The target was a DUF4082 domain-containing protein from Flavobacteriaceae.

Target sequence: MKAQKLIKALLLLAIVLSSCSKKDDDIITEIPSQYPMKSLIESGYIGLQNTMVDWEFIKEVGYRFKTFKSGSITSLGIRIPNNGEYRVTLFNADTEEVLVTKYITSTSGLLSYEEIDPINIQSGVAYFVSVNTNNFYTFNDSGNTIFPVEIGDVLITNSGSSTGNNINQLMPSLGSNTYFIGMVDVKFKASN

Starting nanobody sequence, numbered sequentially: EVQLVESGGGLVQPGGSLRLSCAASGYTISGLDNGWYRQAPGKGREFVAAINDGGSTKYADSVKGRFTISRDNSKNTVYLQMNSLRAEDTAVYYCAALVLDRFARLYWGQGTQVTVSS

The predicted pose of the binder on its target:
Amino acid sequence: MKAQKLIKALLLLAIVLSSCSKKDDDIITEIPSQYPMKSLIESGYIGLQNTMVDWEFIKEVGYRFKTFKSGSITSLGIRIPNNGEYRVTLFNADTEEVLVTKYITSTSGLLSYEEIDPINIQSGVAYFVSVNTNNFYTFNDSGNTIFPVEIGDVLITNSGSSTGNNINQLMPSLGSNTYFIGMVDVKFKASN
Amino acid sequence: EVQLVESGGGLVQPGGSLRLSCAASGYTISGLDNGWYRQAPGKGREFVAAINDGGSTKYADSVKGRFTISRDNSKNTVYLQMNSLRAEDTAVYYCAALVLDRFARLYWGQGTQVTVSS
């Protein structure tokens, strides 16, 4: 009788210890990734039924953002109407340094993400993500201010656009707080 | 609001010339891209010529060497000089402007008729 009770007590203790070990693993691996532009579209803050532009000249279009937490960018994304391969660039917005370049294929105007080697980013530092394209979706909320906007741990401060270049990557210099052009996104994962 | 008004269309004989004008109002065309498109009866709208904010130009292969797009920012006007006109150039010609810094869309004029016939 005493040996059976000791065996049951040890089995219950082993189950509890196993549960604690599982809990520690879950904490580290379950920080959700954030997709600022996708999230704004899904919430209805940014509409997608607006004007499609298909133009003769290439533009560099995207948005400037900061994060409230340090972390990394692990993917870049686009939603571009025409099939094709599009250059996507992440900049440090203060220095205009190109941090990463990725060519992303758009098919059937669907949202597409491509993994990158993770880029460390610092909370409070400004970044710019852009796509080099002659075709894009647009959004305007009847002239109302739509930026800056907070979504999760990301603050999008403004959109931006400029004449694009097939050879040189130049960060857009014109900013807007009333409209957005060129659906470009990042996948952000905050650090612990 | 951006408005575009084309003028200068008309009837011309083959080998003749016309100059189309596109007067913009409600916005300054400096810093915009502009273009000319055309639509013949029973056909879709097709590209003719375009000019970007830096002055670089593009032309459809069918008009290269015959048509010249230009812009006068002081007059807020875009031009299409059409030389050596052919019957196949007969169409309604539309001016377009790409506005990225306010409305982020294409604007179109009402069109002007060009007819090339004997």

All structures and changes in binding described here were computed, and none was measured.

## Variant 1: D101R

The CDR3 substitution D101R strengthened the modelled interaction and was carried forward in the parent sequence. D101 had formed a backbone hydrogen bond to target Y179, whereas R101 only grazed target L174, S176, T178 and Y179. Binder F103 gained packing against target N140, while binder L100 lost its packing against target I181. The benefit may have come from a shift in the loop.

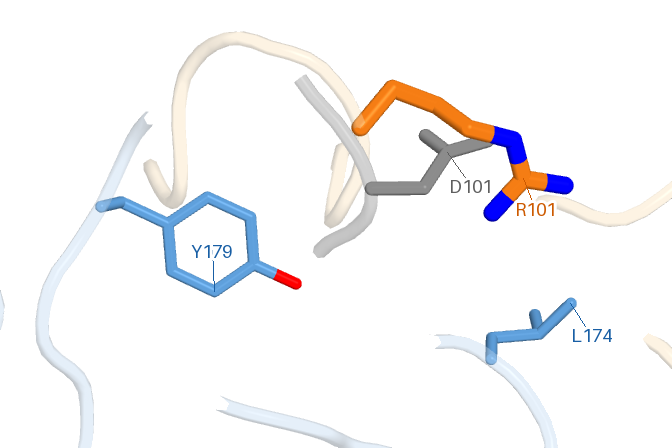
D101R near target L174 and Y179, with the old side chain gray, the new one orange and target residues blue. Each close-up shows one of several predicted models, with close polar atoms joined by dashes; the text counts only contacts that most of the models share.

## Variant 2: L106S

With L106S in CDR3, the modelled interaction became much weaker. Leucine had rested against target W55, but serine made no stable contact. Binder Y37 also lost its packing against W55, although binder D33 gained contact with target F57. A small polar side chain probably left the indole poorly covered.

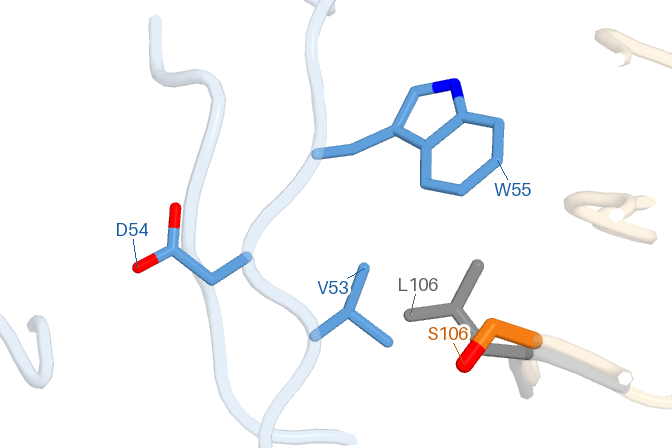
L106S beside target V53, D54 and W55.

## Variant 3: K58N and R102E

Combining K58N in CDR2 with R102E in CDR3 greatly weakened the modelled interaction, and no reliable binding arrangement emerged. K58 had hydrogen-bonded to the backbone of target E56 and lain against target F57. R102 had packed and hydrogen-bonded with target G143 and T178. Both positive charges were removed together, so this variant could not apportion the loss.

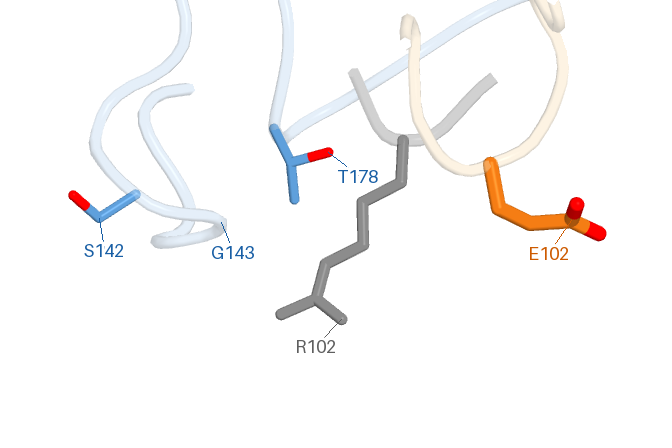
R102E near target S142, G143 and T178.

## Variant 4: K58S

K58S alone also made the modelled interaction much weaker, leaving the binder's placement uncertain. Serine was presumably too short to lie along target F57 and reach the backbone of target E56. Losing this lysine could therefore have been enough to explain the preceding result.

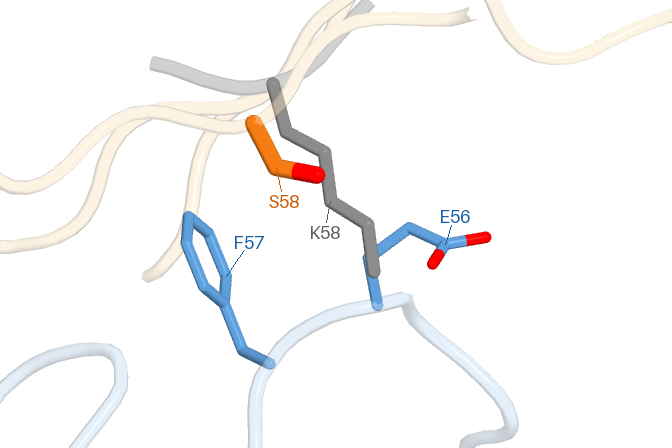
K58S near target E56 and F57.

## Variant 5: D33N

D33N in CDR1 sharply weakened the modelled interaction, and the complex could not be predicted with confidence. D33 had packed against and hydrogen-bonded to target W55 and formed a salt bridge with target K59. Because asparagine is similar in size but neutral, the negative charge was probably the critical feature.

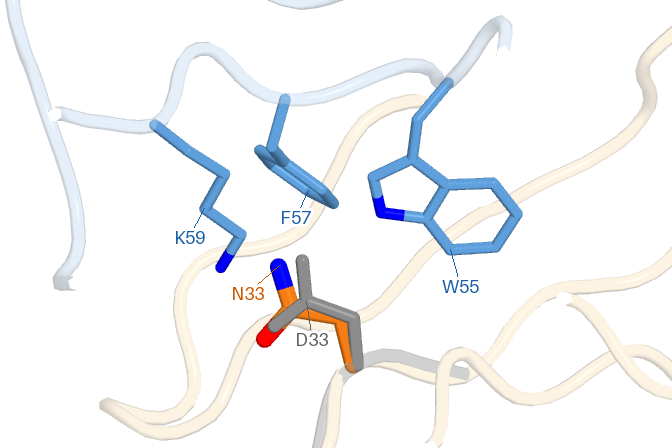
D33N, overlaid on the parent's pose, with target W55, F57 and K59.

## Variant 6: R102I

R102I left the modelled interaction essentially unchanged and was not retained. Isoleucine gave up the contacts with target G143 but kept the backbone hydrogen bond to target T178 and added one to target N140. Binder L100 lost its packing against target K59. Backbone bonding, which does not require arginine, may have sustained this position.

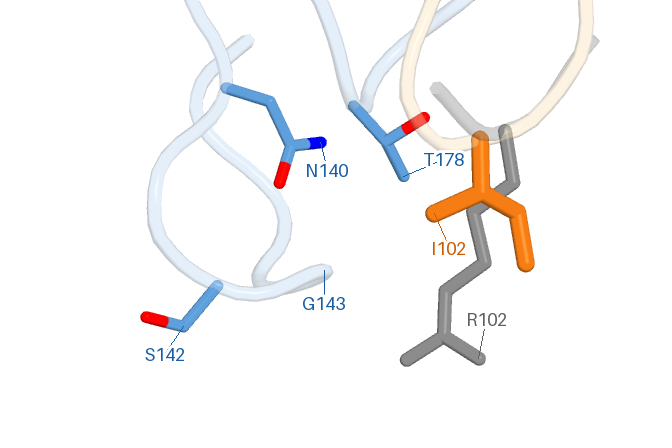
R102I with target N140, S142, G143 and T178.

## Variant 7: R101W

The modelled interaction weakened with R101W. Like arginine, tryptophan barely reached the target, brushing G175 and S176. However, backbone hydrogen bonds were lost from binder L100 to target Y179 and from binder R102 to target T178, suggesting that the bulky ring disturbed CDR3.

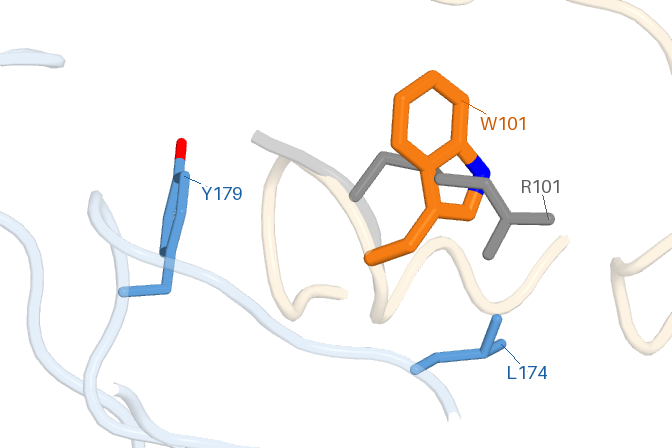
R101W near target L174 and Y179.

## Variant 8: N52T

N52T in CDR2 gave a stronger modelled interaction and joined D101R in the parent sequence. Threonine kept asparagine's packing against target F57 and also met target G164. Binder K58 gained a salt bridge with target E56, and binder D33 packed against F57, although binder D53 lost its hydrogen bond to target T163. The compact, branched side chain may have seated CDR2 more snugly.

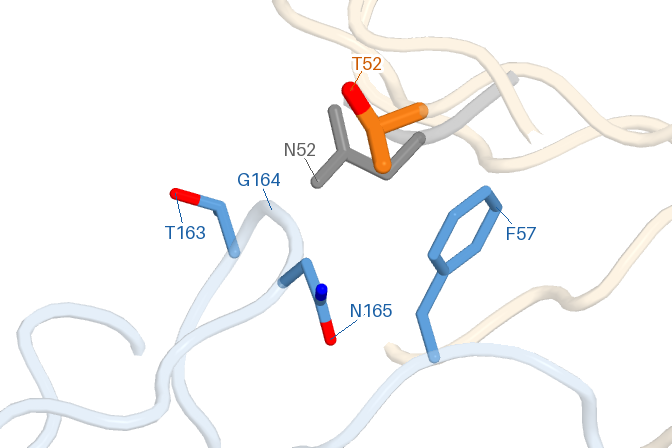
N52T with target F57, T163, G164 and N165.

## Variant 9: T52E

T52E made the modelled interaction weaker. Glutamate preserved the packing against target F57 and G164, added packing and a hydrogen bond with target N165, and formed a salt bridge with target K59. Meanwhile, the bridge between binder K58 and target E56 disappeared. That loss, or the cost of partly burying a carboxylate, may have outweighed the new contacts.

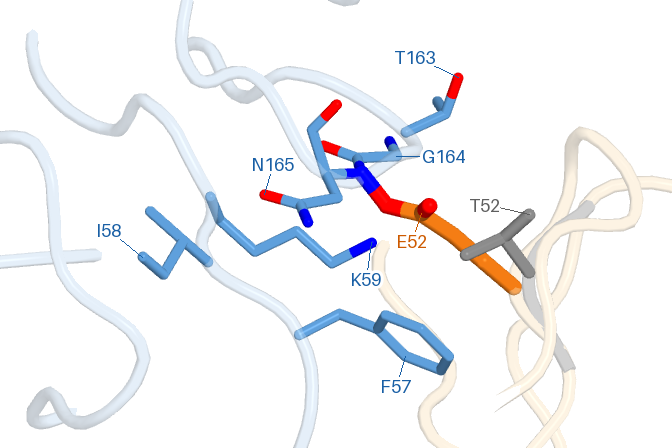
T52E among target F57, I58, K59, T163, G164 and N165.

## Variant 10: T52S and F103S

Together, T52S and the CDR3 substitution F103S weakened the modelled interaction. S52 still met target F57 and G164. F103 had covered target N140, S142 and G143, whereas S103 only skimmed target Y179, and binder R102 lost its backbone hydrogen bond to target T178. The visible losses lay in CDR3, but neither substitution was tested alone.

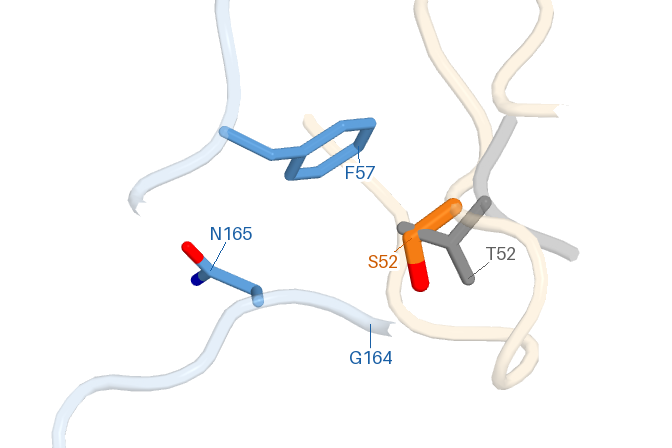
T52S with target F57, G164 and N165.

## Variant 11: L98F and R101F

A weaker modelled interaction followed the paired CDR3 substitutions L98F and R101F. L98 had packed against target W55, and F98 additionally reached target V53, K59 and F136. F101, like R101, made only marginal contact, while binder F103 gained a backbone hydrogen bond to target N140. These contacts did not explain the decline. It echoed the earlier aromatic substitution at binder position 101, although L98F could also have contributed.

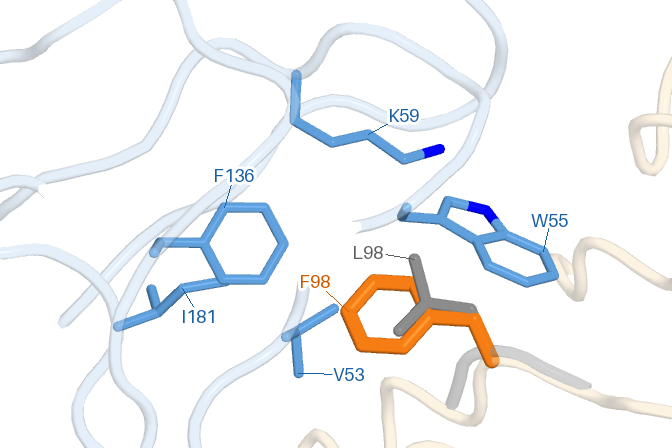
L98F with target V53, W55, K59, F136 and I181.

## Variant 12: S56D and L106I

S56D in CDR2 and L106I in CDR3 together strengthened the modelled interaction, and both entered the parent sequence. S56 had grazed target F57, and D56 stayed peripheral, near F57 and target N165. I106 kept leucine's contact with target W55 and extended it to target V53, while binder Y37 lost its packing against W55. Broader hydrophobic coverage was a plausible explanation, but the two effects were not separated.

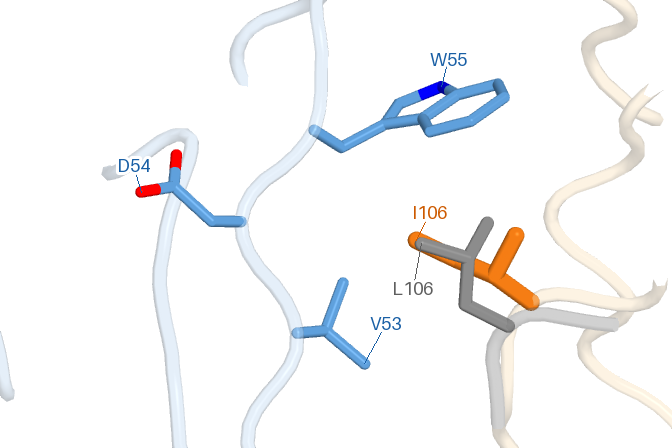
L106I beside target V53, D54 and W55.

## Variant 13: N34V

N34V in CDR1 weakened the modelled interaction. Both side chains made only glancing contact with target W55. Hydrogen bonds appeared from binder D53 to the backbone of target G164 and from the backbone of binder L100 to target Y179, so the contacts did not account for the result.

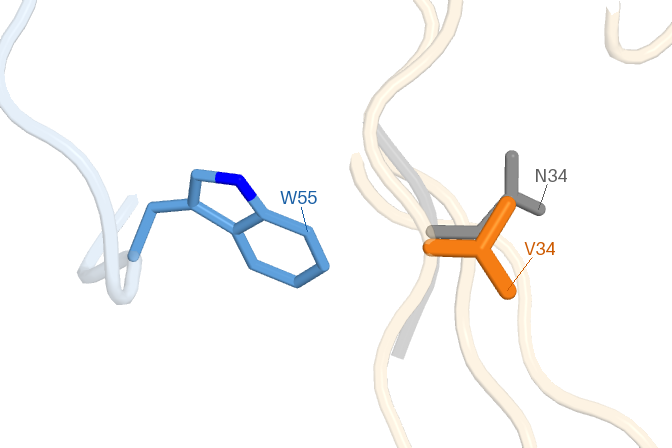
N34V near target W55.

## Variant 14: R102E

On its own, R102E produced a weaker modelled interaction. Glutamate kept the backbone hydrogen bond to target T178 but lost arginine's packing and hydrogen bonding with target G143. Isoleucine had lost those contacts without penalty in an earlier parent, which suggested that the negative charge was unfavorable here.

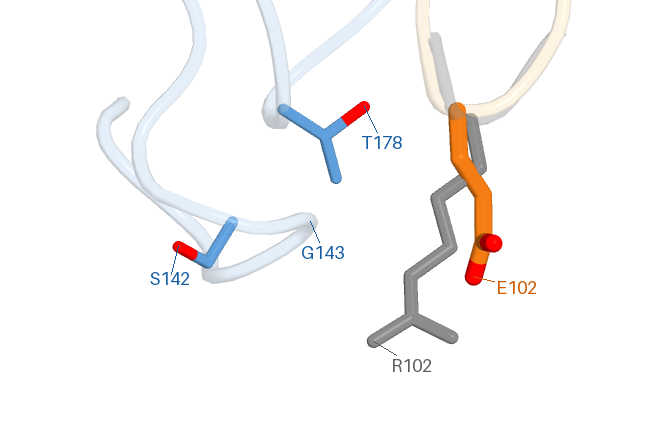
R102E with target S142, G143 and T178.

## Variant 15: F103V

The modelled interaction held about steady with F103V, which was not carried forward. Valine still packed against target N140 but no longer reached target S142 or G143. Binder A104 gained a backbone hydrogen bond to N140, possibly compensating for the smaller side chain.

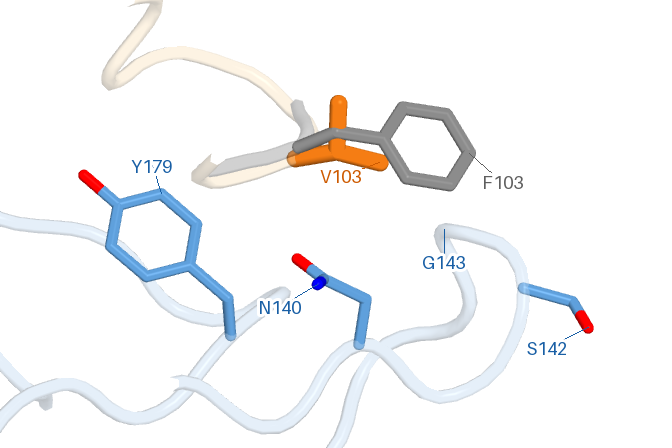
F103V with target N140, S142, G143 and Y179.

## Variant 16: G35Y

G35Y in CDR1 left the modelled interaction far weaker, with no dependable placement of the binder. Glycine had made only slight contact with target W55. Its lack of a side chain probably left room for the indole, space that tyrosine would have crowded.

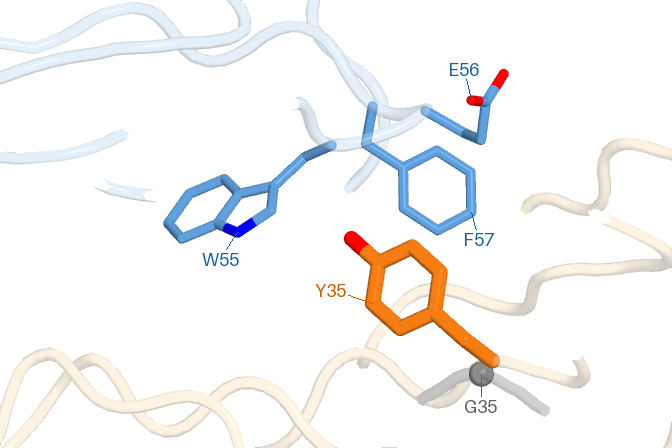
G35Y near target W55, E56 and F57.

## Final design and interface preferences

The best design was variant 12, carrying N52T, S56D, D101R and L106I. Its interface was predicted with confidence, and its modelled interaction was much stronger than that of the starting nanobody.

Final sequence: EVQLVESGGGLVQPGGSLRLSCAASGYTISGLDNGWYRQAPGKGREFVAAITDGGDTKYADSVKGRFTISRDNSKNTVYLQMNSLRAEDTAVYYCAALVLRRFARIYWGQGTQVTVSS

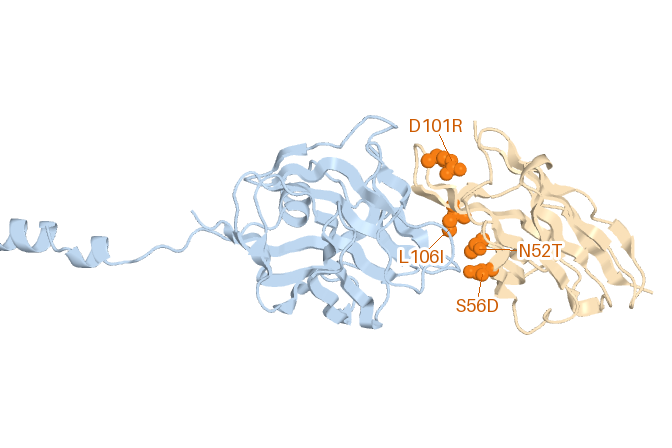
The final complex, with the target pale blue, the binder pale orange and side chains differing from the start shown as orange spheres.

The predictions favored a binder fitted closely around target W55, E56 and F57. Binder A96, L98 and I106 gave W55 a hydrophobic surround, with leucine or isoleucine suiting position 106 and glycine apparently leaving room at 35. Binder Y37, F47 and A50, which were never varied, met E56. The preferred charges were aspartate at binder position 33, opposite target K59, and lysine at 58, opposite target E56. Compact threonine was favored at binder position 52, against target F57 and G164.

CDR3 also engaged target T138, N140, G143, T178 and Y179, partly through its backbone, and allowed more variation. Binder position 102 accepted arginine or isoleucine, position 103 accepted phenylalanine or valine, and arginine was the best residue tried at 101.

The predictions most strongly disfavored neutralizing binder D33, shortening K58, or introducing serine at 106 or tyrosine at 35. Glutamate at binder position 52 or 102, valine at 34 and tryptophan at 101 were also unfavorable, and additional contacts alone did not ensure a stronger modelled interaction.